Interviewer: The target is the small ribosomal subunit protein bS20c from Ochrophyta, possibly just one domain of it, and the binder is a 94-residue minibinder.

The target sequence is MTNIKSAQKRVLIAKRNEIRNRKYKSMVKTYTKKYFVLIENHRTNPTQENLKLITHAEGVVFSKIDKAVKKNIFHKNTAARKKSQISMVIKKDLIKTN

The starting design is ESLRLLRMKKKMRKIVRKYVKEGGKDLKKFEKEVKKLLPDADDGELYKVEQAAEDEIDAMVEKGELSLKDADKADKDVEHTFDIVSAENMARAQ

Co-folded model of the target and the binder:
């Protein structure tokens, strides 16, 4: 009785964690797409306002990726790779426009 | 987005769907197919194609074709594969 109820509780907790983790990953993807949109907006209309928005959005995305590592959602190596790849997108655009 | 990137995303979605439908068991075969698709992809392209893979997994979950547990495994297989592909593309660039 007690062992079965304890096993059922662990299954429910694991499922809740899976849902939470998947929602968190989805949030990271959404913020990254917003960051890419801001880069595209700067490409068509290069302003200091757009640069400030890009810088802020990059910081938000990096913070969420770092938090995903703390939550054991991303491996450390995967998070480092994603941040490096994200930062290279804006560097290539700035180099091309200059 | 370029036609090249759109084609890579479309092929990536097909590769992921096939891998998952076959049970998500042959990771080495999956890695080989992804490497064939992306031999010259830059960092931006790699990131965007990885997002397309993750979006396909999410779509399969929404349609009820894939459990959350199997989706989490598929996500990790994608992340691992793109870690490898990114490292190999970086090594070849130097």
């Amino acid at each position: 009785m007690t062992n079965i109820k304890s096993a059922q509780k662990r299954v429910l907790i694991a499922k809740r964690n899976e849902i939470r983790n998947r929602k968190y990953k989805s949030m990271v993807k959404t913020y990254t797409k917003k960051y890419f949109v801001l880069i595209e907006n700067h490409r068509t209309n290069p302003t200091q306002e757009n640069l400030k928005l890009i810088t802020h959005a990059e910081g938000v995305v990096f913070s969420k990726i770092d938090k995903a590592v703390k939550k054991n959602i991303f491996h450390k190596n995967t998070a480092a790779r994603k941040k490096s790849q994200i930062s290279m997108v804006i560097k290539k655009d700035l180099i091309k426009t200059n | 987005e370029s036609l090249r990137l759109l084609r890579m995303k479309k092929k990536m979605r097909k590769i992921v769907r096939k891998y998952v439908k076959e049970g998500g068991k042959d990771l080495k075969k999956f890695e080989k197919e992804v490497k064939k698709l992306l031999p010259d992809a830059d960092d931006g392209e790699l990131y965007k194609v990885e997002q397309a893979a993750e979006d396909e997994i999410d779509a399969m979950v929404e349609k009820g074709e894939l459990s959350l547990k199997d989706a989490d495994k598929a996500d990790k297989d994608v992340e691992h594969t793109f870690d490898i592909v990114s490292a190999e593309n970086m090594a070849r660039a130097q």

How does it sit?

Designer: Every structure and binding effect here is a computed estimate, not a measurement. The binder lays its third and fourth helices against a largely helical surface rich in lysine and arginine. Its acidic E50, E54, D55, D58, D75, E79 and D83 form salt bridges across the target's R22, K25, K29, R81 and K82. Among these charges, the binder's Y47 rests on the target's F36, Q85 and I86.

Interviewer: What does I57Y/D83V do to the binder?

Designer: It is predicted to bind far more weakly, with no reliable placement on the target. The binder's I57, in helix 3, only grazes the target's R22, while D83, in helix 4, hydrogen-bonds to T78 and pairs with R81. Valine can make neither polar interaction, and tyrosine adds bulk, so either mutation could be responsible.

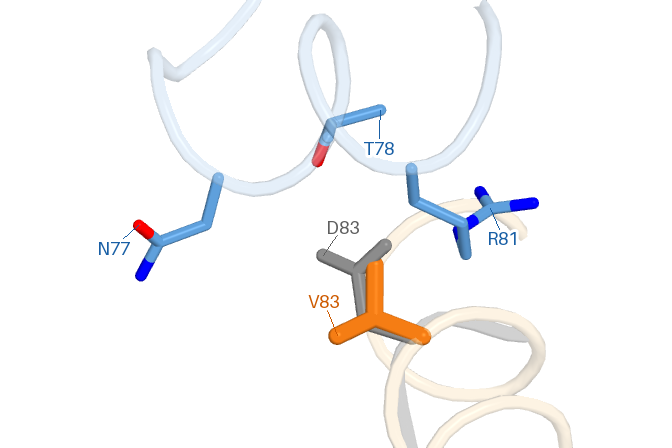
D83V laid onto the parent's pose, with the old side chain gray, the new one orange and the target's N77, T78 and R81 blue. The close-ups each come from a single predicted structure, whose polar contacts are dashed; the text follows the consensus of the predictions, so the two can differ.

Interviewer: What about Y47H/K69S?

Designer: Predicted binding is much weaker, and the variant finds no convincing pose. Histidine offers the target's F36 and I86 a smaller, more polar ring than the binder's Y47 does. The binder's K69, in helix 4, hardly reaches the target's E18, so I suspect position 47, though the pair cannot establish that.

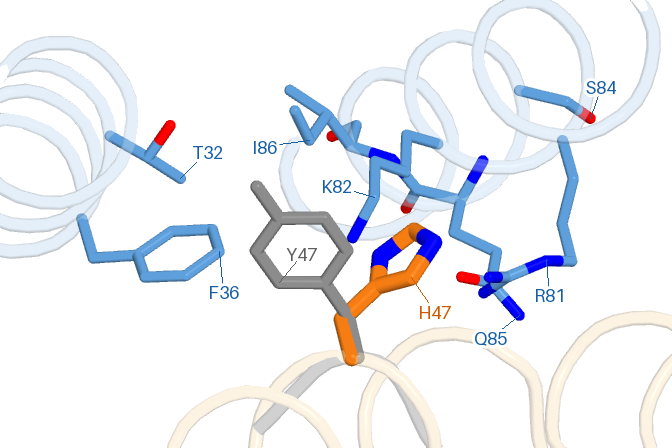
Y47H laid onto the parent's pose, near the target's F36, Q85 and I86.

Interviewer: And D42W/D83Y?

Designer: This too is predicted to bind much more weakly, without a dependable pose. The binder's D42, in a loop, forms a salt bridge with the target's K92, as D83 does with R81. Large aromatics remove both bridges and may crowd their sites, but their effects can't be separated.

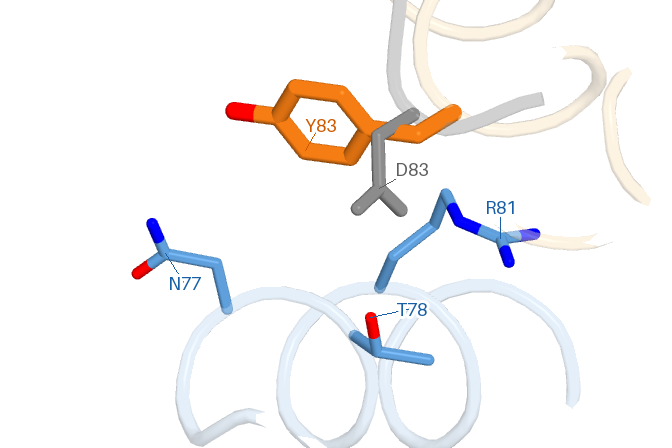
D83Y beside the target's N77, T78 and R81.

Interviewer: How does E54D/D75E fare?

Designer: The prediction is far weaker binding, with no settled arrangement. In the parent, E54 in helix 3 pairs with the target's K82, and D75 in helix 4 with R22 and K25. Both mutations keep the charge, but one shortens the side chain and the other lengthens it. I infer that reach matters at one or both sites.

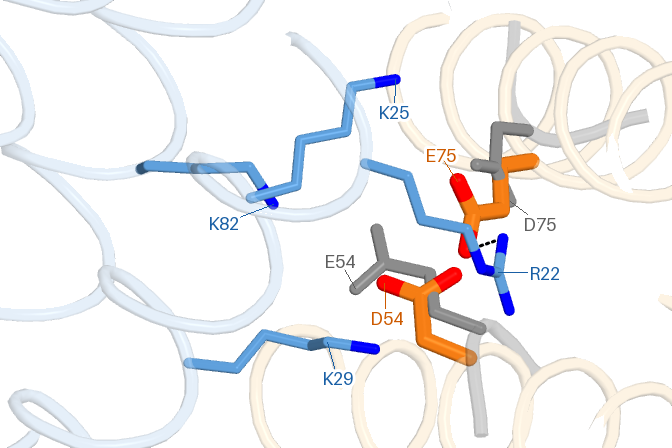
E54D/D75E with the target's R22, K25, K29 and K82.

Interviewer: What happens with E50H/E54M?

Designer: It is expected to bind far more weakly, and its placement is uncertain. The binder's E50 bridges the target's R81 and K82, and E54, a helical turn away, shares K82. Methionine is neutral and histidine mostly so, which probably leaves this positive patch short of partners.

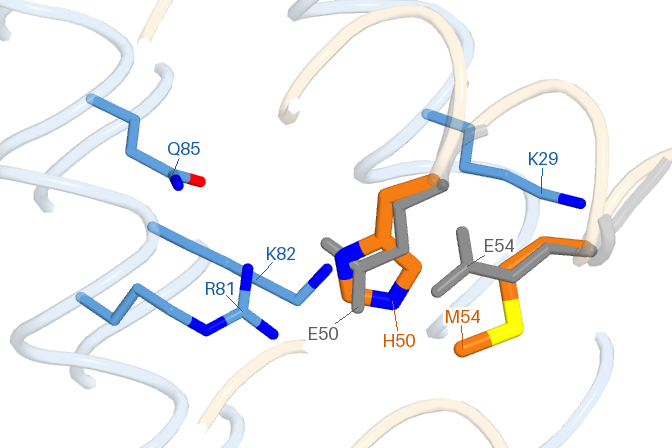
E50H/E54M laid onto the parent's pose, near the target's K29, R81, K82 and Q85.

Interviewer: And E54F alone?

Designer: That single mutation is predicted to bind much more weakly, with no trustworthy pose. A bulky, uncharged ring replaces the salt bridge to the target's K82. Together with the aspartate and methionine variants, it suggests that binder position 54 needs both glutamate's charge and its length, although only phenylalanine is tested by itself.

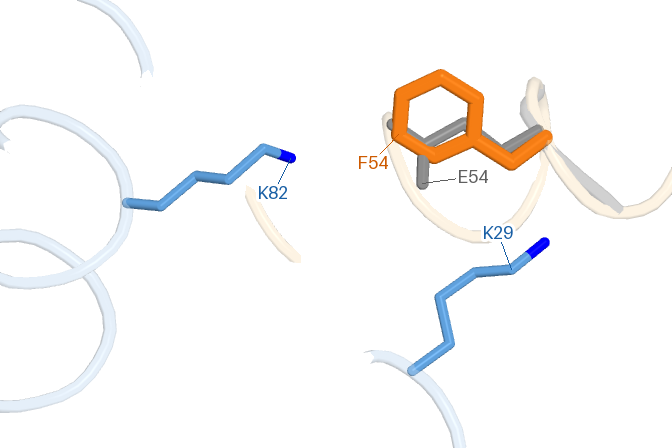
E54F laid onto the parent's pose, beside the target's K29 and K82.

Interviewer: What does Y47M give?

Designer: Much weaker predicted binding, and the complex no longer takes a clear shape. Methionine is hydrophobic, but it lacks the broad, rigid ring that the binder's tyrosine sets against the target's F36, Q85 and I86. Hydrophobicity alone seems insufficient here, and the tyrosine's size and shape probably matter.

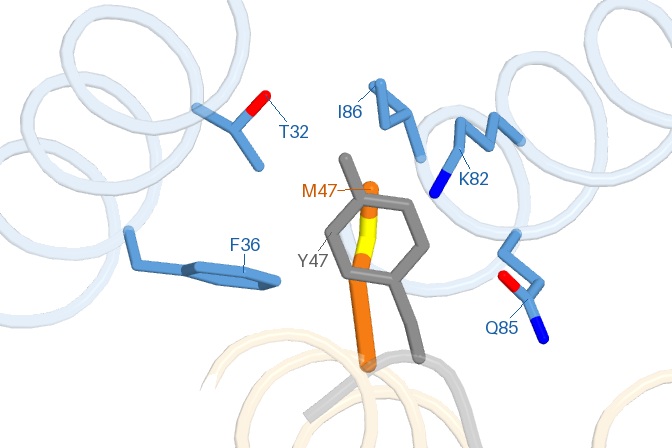
Y47M among the target's T32, F36, K82, Q85 and I86.

Interviewer: How about D42V/D72T?

Designer: The variant is predicted to bind far more weakly and has no well-defined position. Valine removes the binder's salt bridge to the target's K92, while D72, in helix 4, only brushes the target's E18 and R22. Losing that bridge or some overall negative charge could explain it, but neither mutation is isolated.

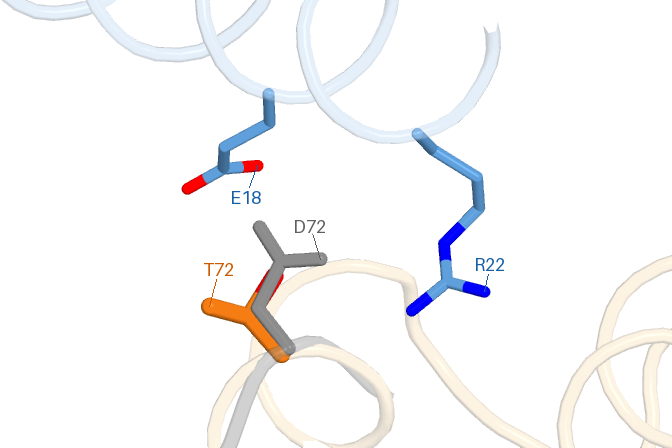
D72T laid onto the parent's pose, near the target's E18 and R22.

Interviewer: What comes of D43Q/K48L?

Designer: It is predicted to bind more tightly and becomes the parent. Both positions lie in the binder's helix 3. Q43 keeps the aspartate's packing against the target's Q85 and M88 and adds a hydrogen bond to Q85. K48 has no lasting target contact, whereas L48 rests against F36. The binder's M90 also comes to touch the target's M88. A longer polar side chain and a nonpolar partner for F36 both make chemical sense, as does removing a lysine near a positive target, so I can't divide the credit.

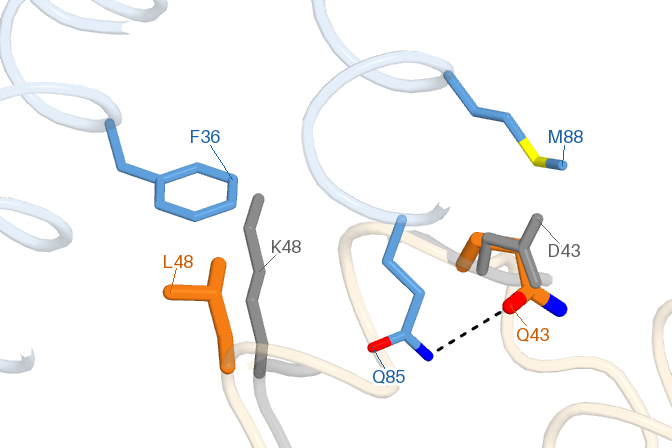
D43Q/K48L with the target's F36, Q85 and M88.

Interviewer: From that parent, what does Q43W/D55Y do?

Designer: Predicted binding becomes far weaker, with no credible pose. Tryptophan replaces the glutamine that hydrogen-bonds to the target's Q85. Tyrosine removes the salt bridges that the binder's D55, also in helix 3, now makes with the target's K29 and K33. Lost polar contacts or added bulk at either site could be the cause.

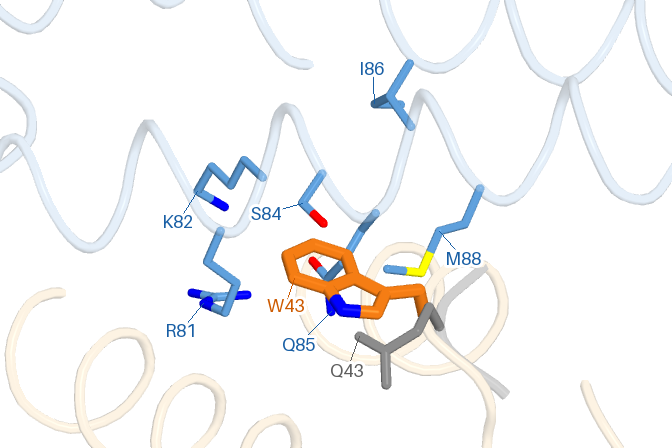
Q43W laid onto the parent's pose, near the target's Q85, I86 and M88.

Interviewer: And D83Q?

Designer: It is predicted to bind about as tightly as the parent, so it isn't kept. The binder's D83 hydrogen-bonds to the target's T78 and forms a salt bridge with R81. Glutamine gives those up but hydrogen-bonds to R81 and lies against it, while the binder's L68 picks up the target's K15. The new contacts may offset the old, so a charge seems optional here.

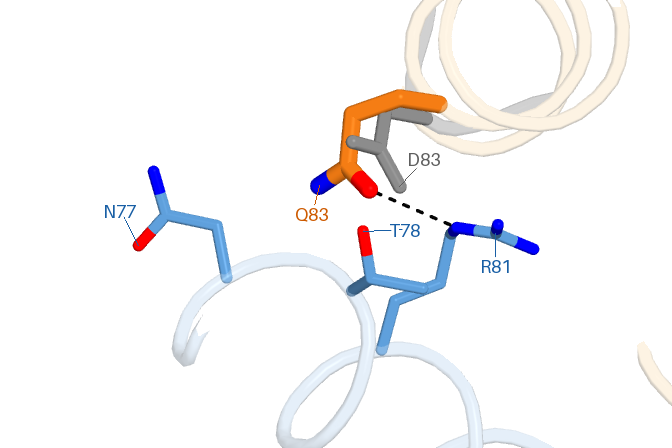
D83Q next to the target's N77, T78 and R81.

Interviewer: What about Q51M?

Designer: This variant is predicted to bind more tightly, and it takes over as the parent. In the binder's helix 3, Q51 packs only against the target's T32, while methionine also reaches K29, K33 and F36. A flexible, nonpolar side chain can follow the hydrocarbon stems of lysines and meet an aromatic ring. It likely extends the hydrophobic patch formed by the binder's Y47 and L48.

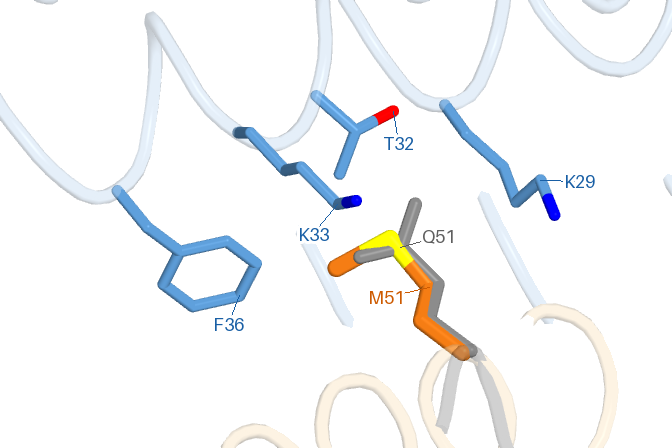
Q51M among the target's K29, T32, K33 and F36.

Interviewer: How does D83N compare with that parent?

Designer: Predicted binding is essentially unchanged, and the parent keeps its aspartate. Asparagine retains the hydrogen bond to the target's T78, though not the packing there, and trades the R81 salt bridge for a hydrogen bond. As with glutamine, a neutral amide appears sufficient. The valine and tyrosine variants fit a preference for such polar groups, but each carries a second mutation.

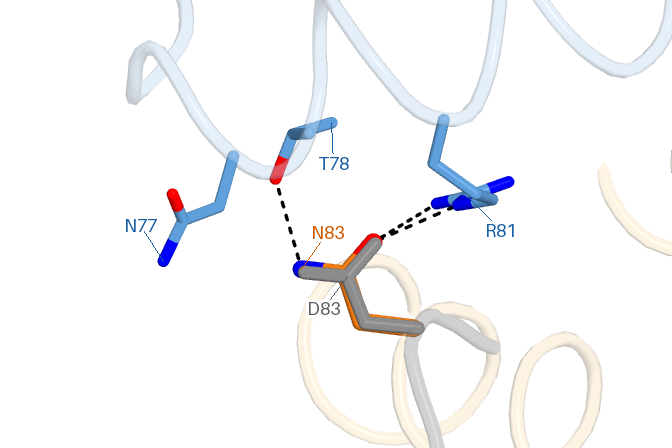
D83N alongside the target's N77, T78 and R81.

Interviewer: What is the result of Q43L/Y47E?

Designer: It is predicted to bind much more weakly, and its pose is unresolved. Leucine cannot make Q43's hydrogen bond to the target's Q85. The binder's Y47 now spans the target's T32, F36, K82, Q85 and I86, and glutamate puts a charge into that partly nonpolar site. Given Y47M, losing the tyrosine may be enough to account for this.

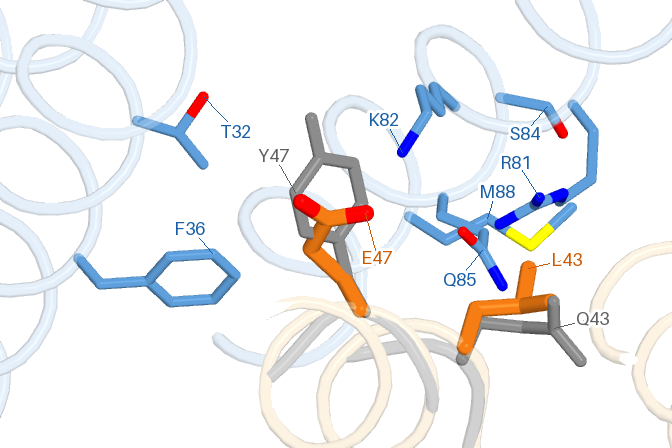
Q43L/Y47E laid onto the parent's pose, near the target's F36, K82, Q85 and M88.

Interviewer: And Y47N/A71G?

Designer: Far weaker binding is predicted, again without a reliable fit. Asparagine is probably too small and polar to cover the tyrosine's site, consistent with the other replacements at 47. The binder's A71 scarcely meets the target's R22, but glycine could loosen helix 4 and contribute as well.

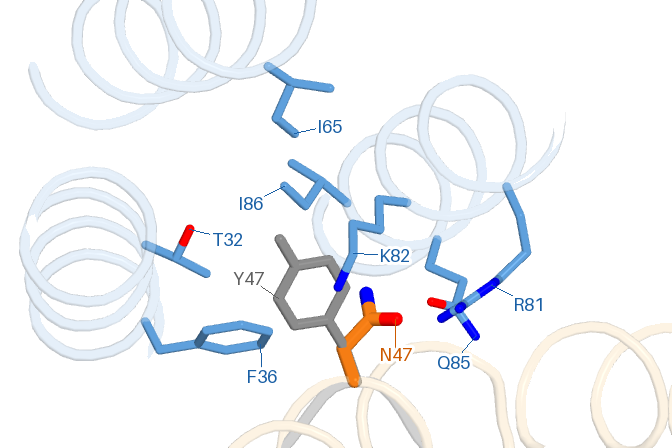
Y47N laid onto the parent's pose, near the target's T32, F36, Q85 and I86.

Interviewer: What does L48E/M51F do?

Designer: It is predicted to bind far more weakly, although it still has a defined pose. E48 only skims the target's F36, and F51 keeps K29, T32 and K33 but misses F36. Elsewhere, the binder's D72 loses a salt bridge to the target's R22 along with an unfavorable approach to E18. The binder's E79 loses a backbone hydrogen bond to the target's R81, while D83 gains packing there. Uncovering F36 is a plausible cause, with both mutations implicated.

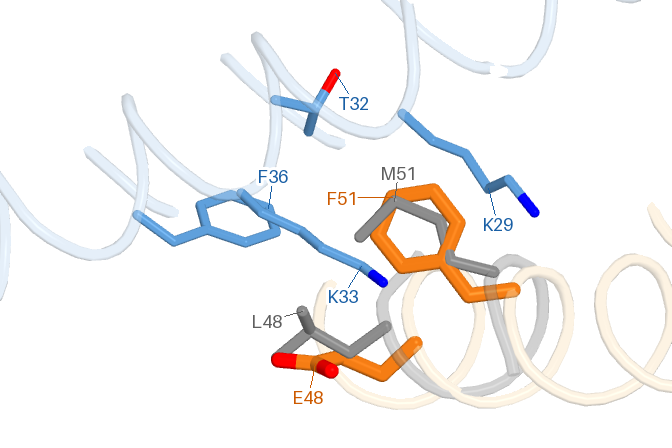
L48E/M51F with the target's K29, T32, K33 and F36.

Interviewer: Which design is best overall?

Designer: The one carrying D43Q/K48L/Q51M. It is predicted to bind far more tightly than the starting design, with a well-defined modelled interface.

Its sequence is ESLRLLRMKKKMRKIVRKYVKEGGKDLKKFEKEVKKLLPDADQGELYLVEMAAEDEIDAMVEKGELSLKDADKADKDVEHTFDIVSAENMARAQ

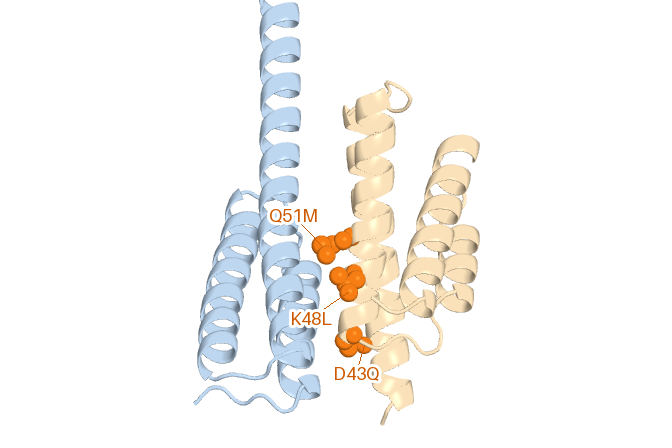
The whole final complex, with the target pale blue, the binder pale orange and the side chains that differ from the start as orange spheres.

Interviewer: So what does this target want from a binder?

Designer: The predictions favor a nonpolar patch around the target's F36, built from the binder's tyrosine at 47, leucine at 48 and flexible methionine at 51, with glutamine at 43 reaching the target's Q85. They also favor keeping the binder's acids opposite the target's positive residues, especially glutamate at 54 facing K82. The binder's D42, E50, D55, D58, D75 and E79 complete that network, though none is tested alone. Binder position 83 accepts aspartate, asparagine or glutamine.

The predictions argue against replacing the binder's Y47 with something smaller, pulling its side chains away from the target's F36, or trading its salt bridges for bulky aromatics. Even swaps that keep the charge deserve caution, because an acid probably needs the right length to meet its partner.